Designing a nanobody against an ester cyclase

The target is an ester cyclase from Natrialbaceae, possibly a single domain of the full protein.

Target sequence: MDEDMTFSDPLTEVEGLDDYKDLMRGRLSALPDTDAEFHEIVAEDDVVVVHFTYRGTHEGEYKGIEPTGNKVEGTAVMIDRLKDGKIVERTEEFDTLSWFQQLGVNPAEI

Starting binder, a nanobody of 114 residues: DVQLQESGGGLVQAGGSLRLSCAASGSTYSIILMGWWRQAPGKEREFVARIFARRLTDLADSVKGRFTISIDSAENTLALQMNRLKPEDTAVYYCFAAFLLEYWGQGTQVTVSS

Co-folded model of the target and the binder:
Amino acid sequence: MDEDMTFSDPLTEVEGLDDYKDLMRGRLSALPDTDAEFHEIVAEDDVVVVHFTYRGTHEGEYKGIEPTGNKVEGTAVMIDRLKDGKIVERTEEFDTLSWFQQLGVNPAEI
Amino acid sequence: DVQLQESGGGLVQAGGSLRLSCAASGSTYSIILMGWWRQAPGKEREFVARIFARRLTDLADSVKGRFTISIDSAENTLALQMNRLKPEDTAVYYCFAAFLLEYWGQGTQVTVSS
Repeated sequence: MDEDMTFSDPLTEVEGLDDYKDLMRGRLSALPDTDAEFHEIVAEDDVVVVHFTYRGTHEGEYKGIEPTGNKVEGTAVMIDRLKDGKIVERTEEFDTLSWFQQLGVNPAEI
Repeated sequence: DVQLQESGGGLVQAGGSLRLSCAASGSTYSIILMGWWRQAPGKEREFVARIFARRLTDLADSVKGRFTISIDSAENTLALQMNRLKPEDTAVYYCFAAFLLEYWGQGTQVTVSS
């Protein structure tokens, strides 16, 4: 991954590899059993697109939400742009409504 | 957590072949990217080869036509077949795996003598 990479998802935008790593460590701390099942993978030029199912158990604090013990599962799309063999841009898209509902949060209260 | 263990390094004559292996253990079913990087003495670490989602391969220009990357899906074992080795290929070869985070092996030495 490039030191100046960018990352975005529906909740967060990050610039720089160190901030990206902090974001992912926070996510993995909240759902330490995070896992993904890969479905479709498409590549063209410098872009790779992956459709996958994510799974995890909410065992740590996530964005101010105390652990619920709930199991979560959903689908996501990850879009990576590459340069010189390194990821320079990563975008993730997923259903935030379903995500928060599975964490036991009313999306209207966020 | 993912642990990576390289094997297959050693000393070989120029023009010879070596096959490196990297065994992955731990939470390995979520890894989308695996590959090889190398670092020669006094140089920066450089990209050698990678495989995306067990399917899409990419190699550095300096090794195209000589090296082949593959993965054994049953074992989560990454391989690098290195043919027509040159003294310039002498380096420590690191196994690399990624999804959300990056994981690195401890490295295996490859030495190509004239």

The site spans a helical stretch from target Tyr20 to Leu28, several strands, and loops including the one at Gly85. Both chains are numbered sequentially, so binder positions follow no antibody scheme. All structures and binding changes here come from a computer model's assessment of each mutant, not from measurement. Each mutant is built on the current lead, initially the starting binder, and compared with it.

1. Binder Glu102, in CDR3, rests against target Met1 and hydrogen-bonds to its backbone. What happens to binding with E102N? Prediction: Binding decreases. The model cannot place this mutant reliably, so its contacts are unknown. The shorter, neutral asparagine may be a poorer partner for the target's amino terminus.

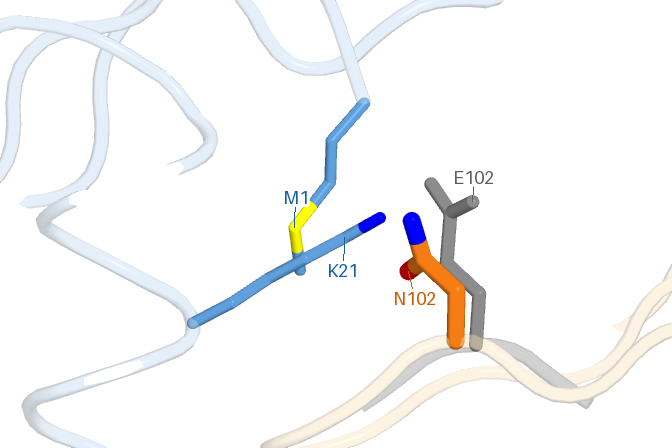
E102N near target Met1 and Lys21, with the old side chain gray, the new one orange and target residues blue. Throughout, dashed lines are the polar contacts of just the one model drawn; a bond that most other predictions lack is treated as absent in the text.

2. Binder Ser30, in CDR1, only grazes target Asp35, Ala36 and Phe38. Is binding better after S30G, or not? Prediction: Not better; it is essentially unchanged. Glycine grazes the same residues, while small contacts come and go elsewhere. The serine hydroxyl seems to contribute little in this lead.

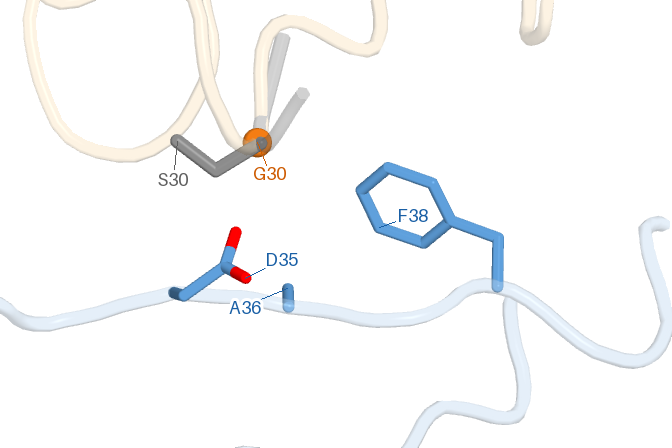
S30G beside target Asp35, Ala36 and Phe38.

3. This mutant combines I32F, R50Y, R55A and E102K. Binder Ile32 (CDR1) packs against target Phe38 and Val50, Arg50 (CDR2) hydrogen-bonds to the target's Gly85 backbone, Arg55 (CDR2) brushes target Ile41, and Glu102 holds target Met1. Tighter or looser? Prediction: Looser. No dependable pose emerges. Added bulk at 32, lost hydrogen bonds or the charge reversal at 102 could be responsible, but their effects cannot be separated.

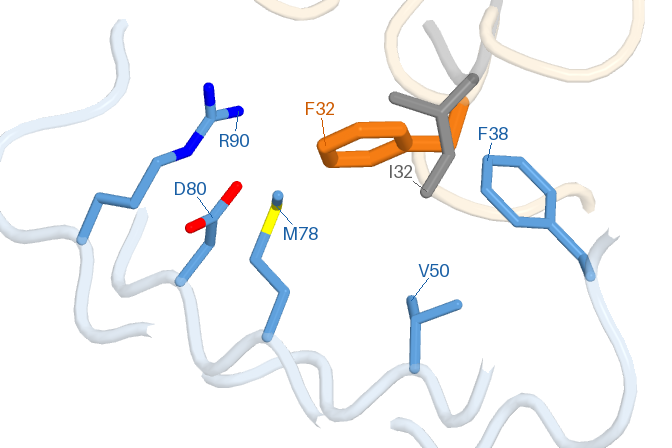
I32F among target Phe38, Val50, Met78, Asp80 and Arg90.

4. Binder Tyr29, in CDR1, lies against target Asp35. Does the Y29W mutant bind better or worse than the current lead? Prediction: Neither; it is about the same. Tryptophan also lies against Asp35, and its larger ring finds no new partner.

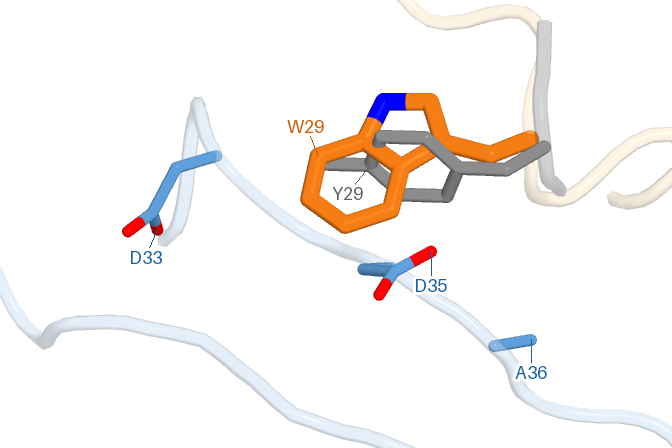
Y29W near target Asp33, Asp35 and Ala36.

5. Binder Arg54, in CDR2, has no lasting contact with the target. Does R54N reduce the binder's hold? Prediction: No, the hold becomes much firmer. Asn54 hydrogen-bonds to the backbone of target Ile41 and packs against that residue. Binder Phe52 gains contact with Ile41 as Ala53 loses it, and binder Trp37 reaches target Gly85. A short amide probably suits this strand's exposed backbone better than a long, flexible arginine does. This mutant becomes the current lead.

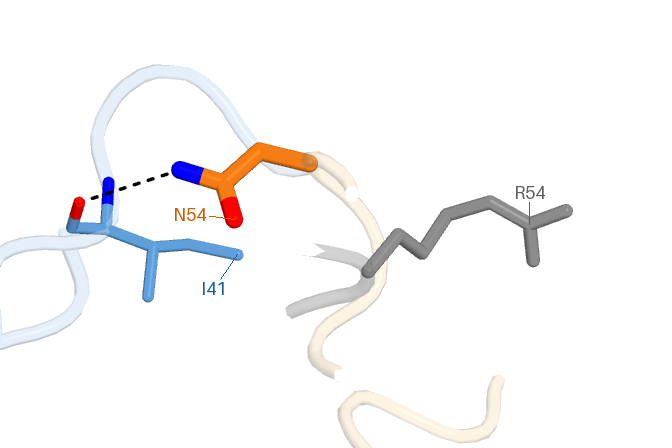
R54N beside target Ile41.

6. The next mutant carries Y29F, S30M, N54R and E102V. In the current lead, binder Tyr29 skims target Thr34, and Ser30 now hydrogen-bonds to target Asp35 and the Ala36 backbone. Binder Asn54 and Glu102 bond to the backbones of target Ile41 and Met1. Is the target held more firmly? Prediction: No, far less firmly. The pose is too uncertain to read. Undoing mutant 5 is a likely contributor, though the polar groups lost at 30 and 102 may also matter.

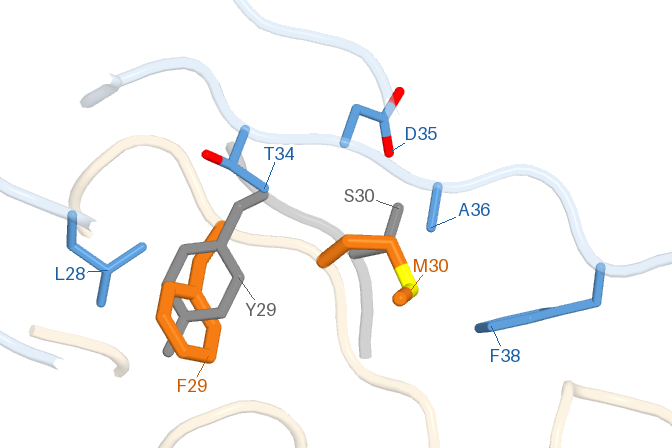
S30M and Y29F near target Leu28, Thr34, Asp35, Ala36 and Phe38.

7. Binder Asn54 meets target Ile41 through both packing and a hydrogen bond. If N54Y is introduced alone, what happens to binding? Prediction: Binding decreases sharply. Tyr54 makes no stable contact. Binder Ala53 and Ile32 trade places as partners of Ile41, and binder Leu56 also reaches it, without making up the loss. Tyrosine's hydroxyl probably sits too far out to replace the amide.

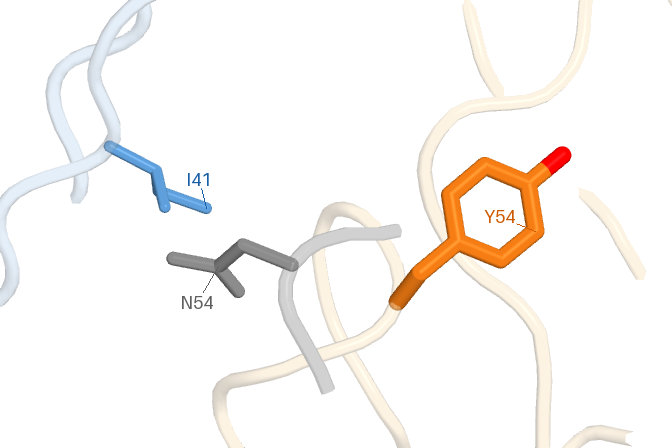
N54Y beside target Ile41.

8. Binder Leu100, in CDR3, packs against target Met24, and its backbone hydrogen-bonds to target Tyr20. Does L100D improve binding, or not? Prediction: It does not; binding is worse. Asp100 keeps both interactions but sits close to target Glu92, and binder Phe99 loses touch with target Ala36. Repulsion between the carboxylates, along with the cost of a charge in oily surroundings, is the likely cause.

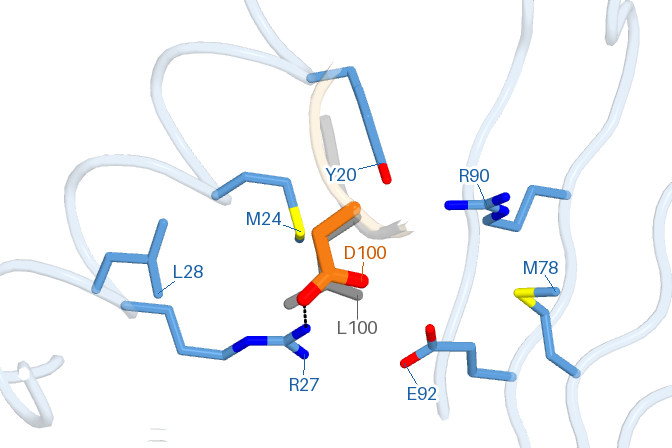
L100D among target Tyr20, Met24, Arg27, Leu28, Met78, Arg90 and Glu92.

9. Binder Ile32 now sits against target Phe38, Ile41 and Val50. Tighter or looser binding after I32L? Prediction: Tighter. Leucine touches the same residues, and binder Arg50 adds packing against target Gly85. Leucine's different branching may fit this hydrophobic patch more comfortably, though the contacts alone do not settle the reason. This mutant becomes the current lead.

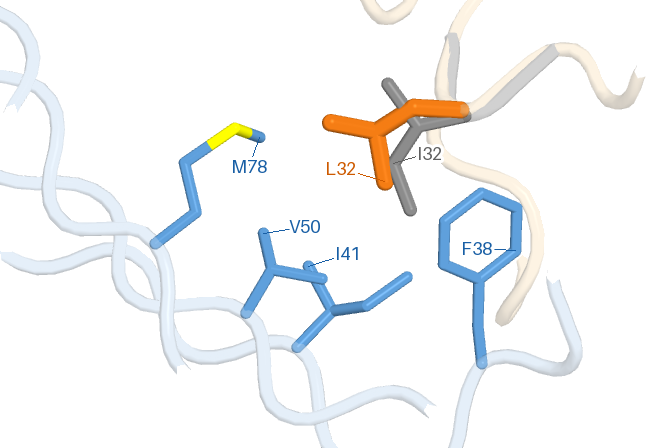
I32L against target Phe38, Ile41, Val50 and Met78.

10. Binder Ile31, in CDR1, has only a glancing contact with target Phe38. Would the I31L mutant bind better or worse? Prediction: Neither, it binds about as well. Leu31 is just as peripheral, and binder Ser30 loses some packing on target Ala36. The replacement that helps next door probably has too little surface to act on here.

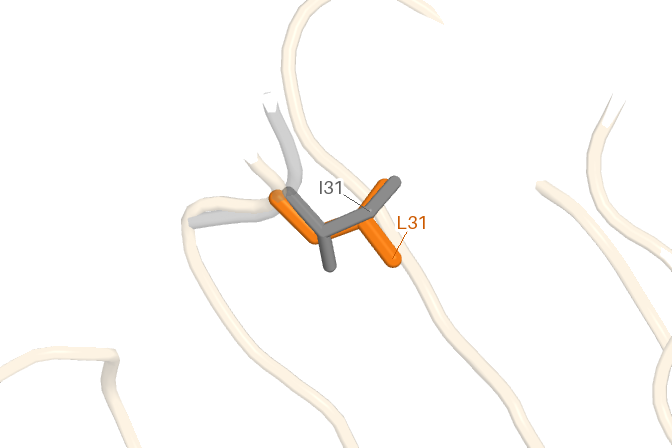
I31L, with no target residue close enough to be drawn.

11. This mutant combines L33E, F52Y, L56I and L100F. Binder Leu33 (CDR1) has no steady target partner. In CDR2, Phe52 contacts target Ile41 and Val48, and Leu56 contacts target Ala43. Binder Leu100 meets target Tyr20 and Met24. Do these replacements weaken the hold? Prediction: No, it becomes firmer. Glu33 still makes no contact, Tyr52 and Ile56 keep their predecessors' partners, and Phe100 adds packing against the target's Phe52. That aromatic contact is a plausible source of the gain, but no replacement is tested alone. All four carry forward into the current lead.

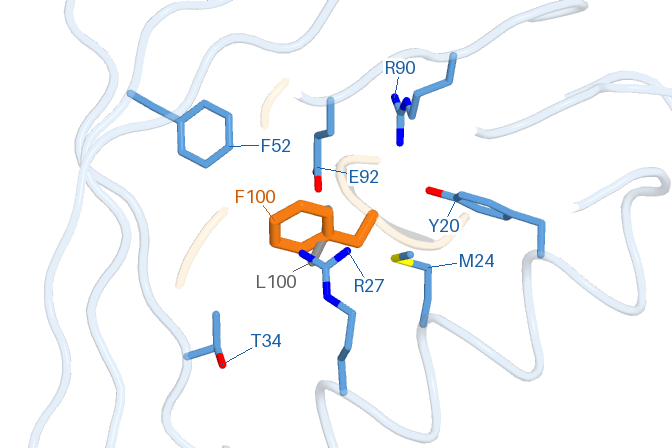
L100F among target Tyr20, Met24, Arg27, Thr34, Phe52, Arg90 and Glu92.

12. Binder Asn54 still hydrogen-bonds to the backbone of target Ile41. Does N54L leave the target bound more firmly? Prediction: No, less firmly. Leu54 has no persistent contact, binder Leu32 leaves Ile41, and binder Ile56 leaves target Ala43. A new bond from binder Arg55 to the target's His39 backbone does not compensate. Leucine is close to asparagine in size, so the amide itself appears to matter.

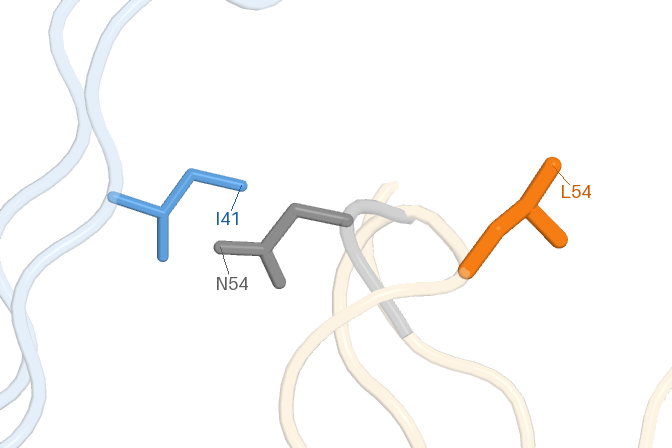
N54L beside target Ile41.

13. Consider Y29S, L32V, F99G and F100W together. Binder Tyr29 skims target Pro32, Thr34 and Asp35, and Leu32 covers target Phe38, Ile41 and Val50. In CDR3, Phe99 packs against target Ala36, Phe38, Phe52 and Met78, and Phe100 against target Met24 and Phe52. What happens to binding? Prediction: Binding stays put. Val32 loses Ile41, and Gly99 keeps only a backbone bond to target Arg90. Trp100, however, extends to target Thr34 and Ala36 and hydrogen-bonds to target Glu92. Ser29 bonds to Asp35, while binder Ser30 exchanges its former bonds for one to the Thr34 backbone. Gains and losses may cancel, with tryptophan partly filling in for the missing ring.

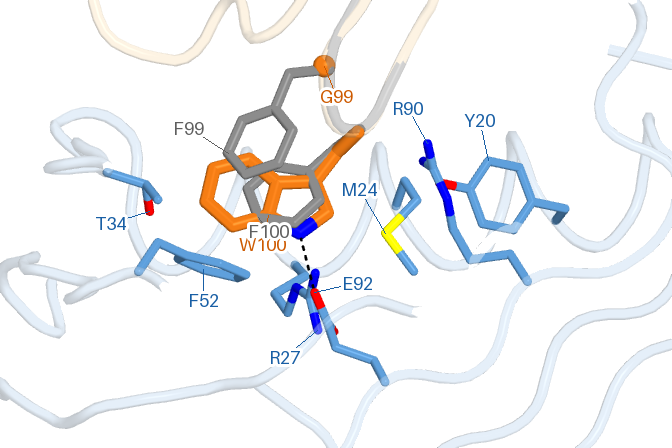
F100W and F99G near target Tyr20, Met24, Arg27, Thr34, Phe52, Arg90 and Glu92.

14. Binder Tyr52 lies across target Ile41 and Val48. Is binding better after Y52N, or not? Prediction: No, it is much worse. Asn52 retains Ile41 but loses Val48. Binder Arg50 and framework Phe47 also lose their contacts with target Gly85, including the arginine's hydrogen bond. The ring probably both covers the hydrophobic strand surface and steadies the neighboring contacts.

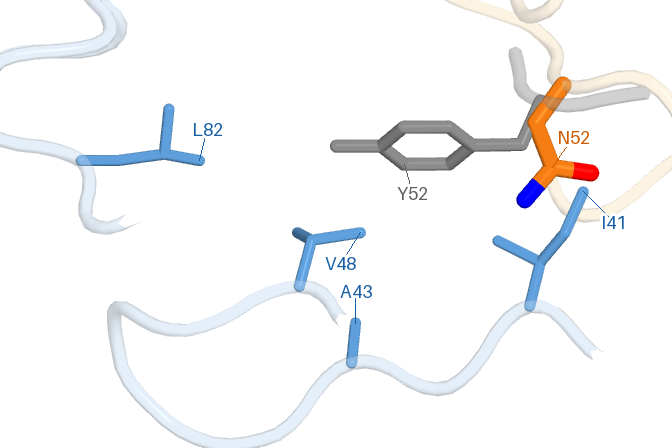
Y52N near target Ile41, Ala43, Val48 and Leu82.

15. Binder Tyr29 remains in light contact with target Pro32, Thr34 and Asp35. Tighter or looser with Y29L? Prediction: Neither, really. Leu29 just brushes Pro32 and Thr34. Together with mutant 4, this suggests an edge position where side-chain size matters little.

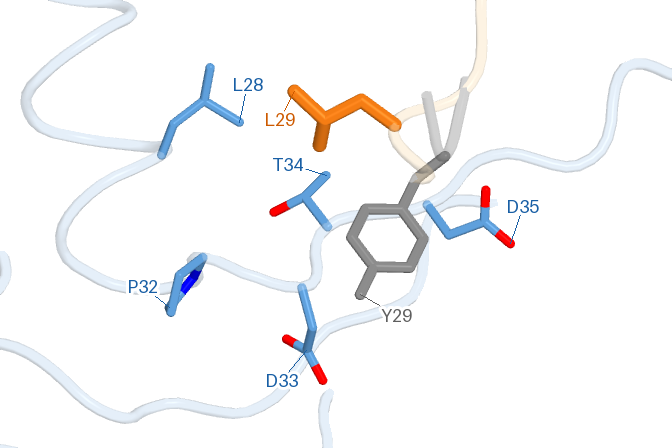
Y29L near target Leu28, Pro32, Asp33, Thr34 and Asp35.

16. Binder Leu32 occupies the patch formed by target Phe38, Ile41 and Val50. Does the L32R mutant bind better or worse than the current lead? Prediction: Neither; the two are comparable. Arg32 loses Ile41 but keeps Phe38 and Val50, and binder residues 52, 99 and 100 gain some packing. Its tip forms a salt bridge with target Asp80 while approaching the like-charged target Arg90. The aliphatic stem probably stands in for leucine, with attraction and repulsion roughly balanced.

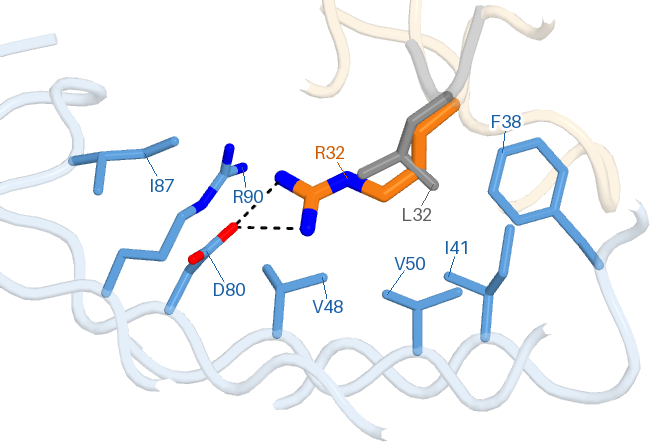
L32R among target Phe38, Ile41, Val48, Val50, Asp80, Ile87 and Arg90.

17. Binder Ile56 rests on target Ala43. Does I56M reduce the hold on the target? Prediction: No, the hold is essentially unaffected. Methionine rests on the same alanine, which seems to accept differently shaped hydrophobic partners.

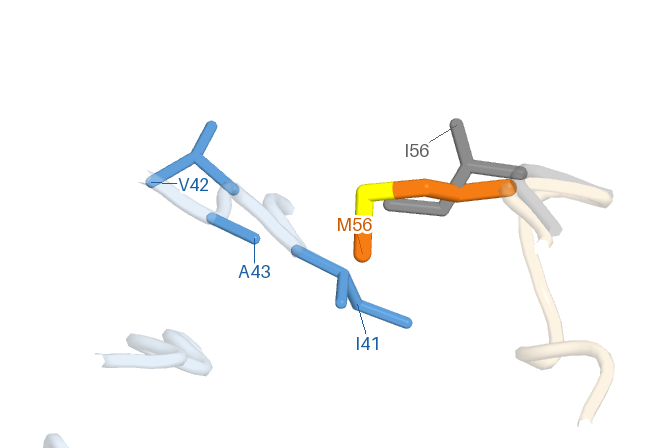
I56M beside target Ile41, Val42 and Ala43.

The best design overall is mutant 11, which carries I32L, L33E, F52Y, R54N, L56I and L100F. Its interface is modelled with confidence, and it is predicted to bind far better than the starting binder.

Final sequence: DVQLQESGGGLVQAGGSLRLSCAASGSTYSILEMGWWRQAPGKEREFVARIYANRITDLADSVKGRFTISIDSAENTLALQMNRLKPEDTAVYYCFAAFFLEYWGQGTQVTVSS

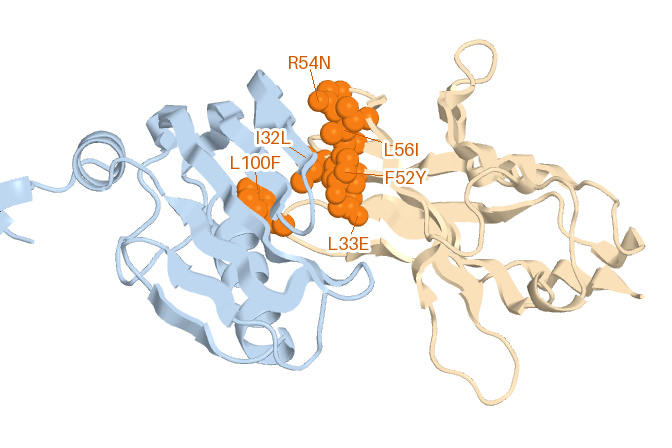
The final complex, with the target pale blue, the binder pale orange and side chains that differ from the start shown as orange spheres.

Against this target, the predictions favor hydrophobic packing secured by hydrogen bonds to the target's backbone. The clearest preferences lie in CDR2: asparagine at binder position 54, bonding to target Ile41, and an aromatic ring at 52, covering target Ile41 and Val48. At 32, leucine is favored over isoleucine against target Phe38 and Val50, and arginine is tolerated.

In CDR3, the favored designs place large hydrophobic side chains at 99 to 101, facing the target's helix and its Phe52, although the ring at 99 can go when other replacements, including tryptophan at 100, accompany its loss. The final model also retains hydrogen bonds from binder Ser30, Arg50 and Glu102 to target Asp35, Gly85 and Met1, respectively. Positions 29, 31 and 56 accept the similar hydrophobic replacements tried there.

The predictions argue against arginine, tyrosine or leucine at 54, a small polar residue at 52, a negative charge at 100 beside target Glu92, and asparagine in place of Glu102.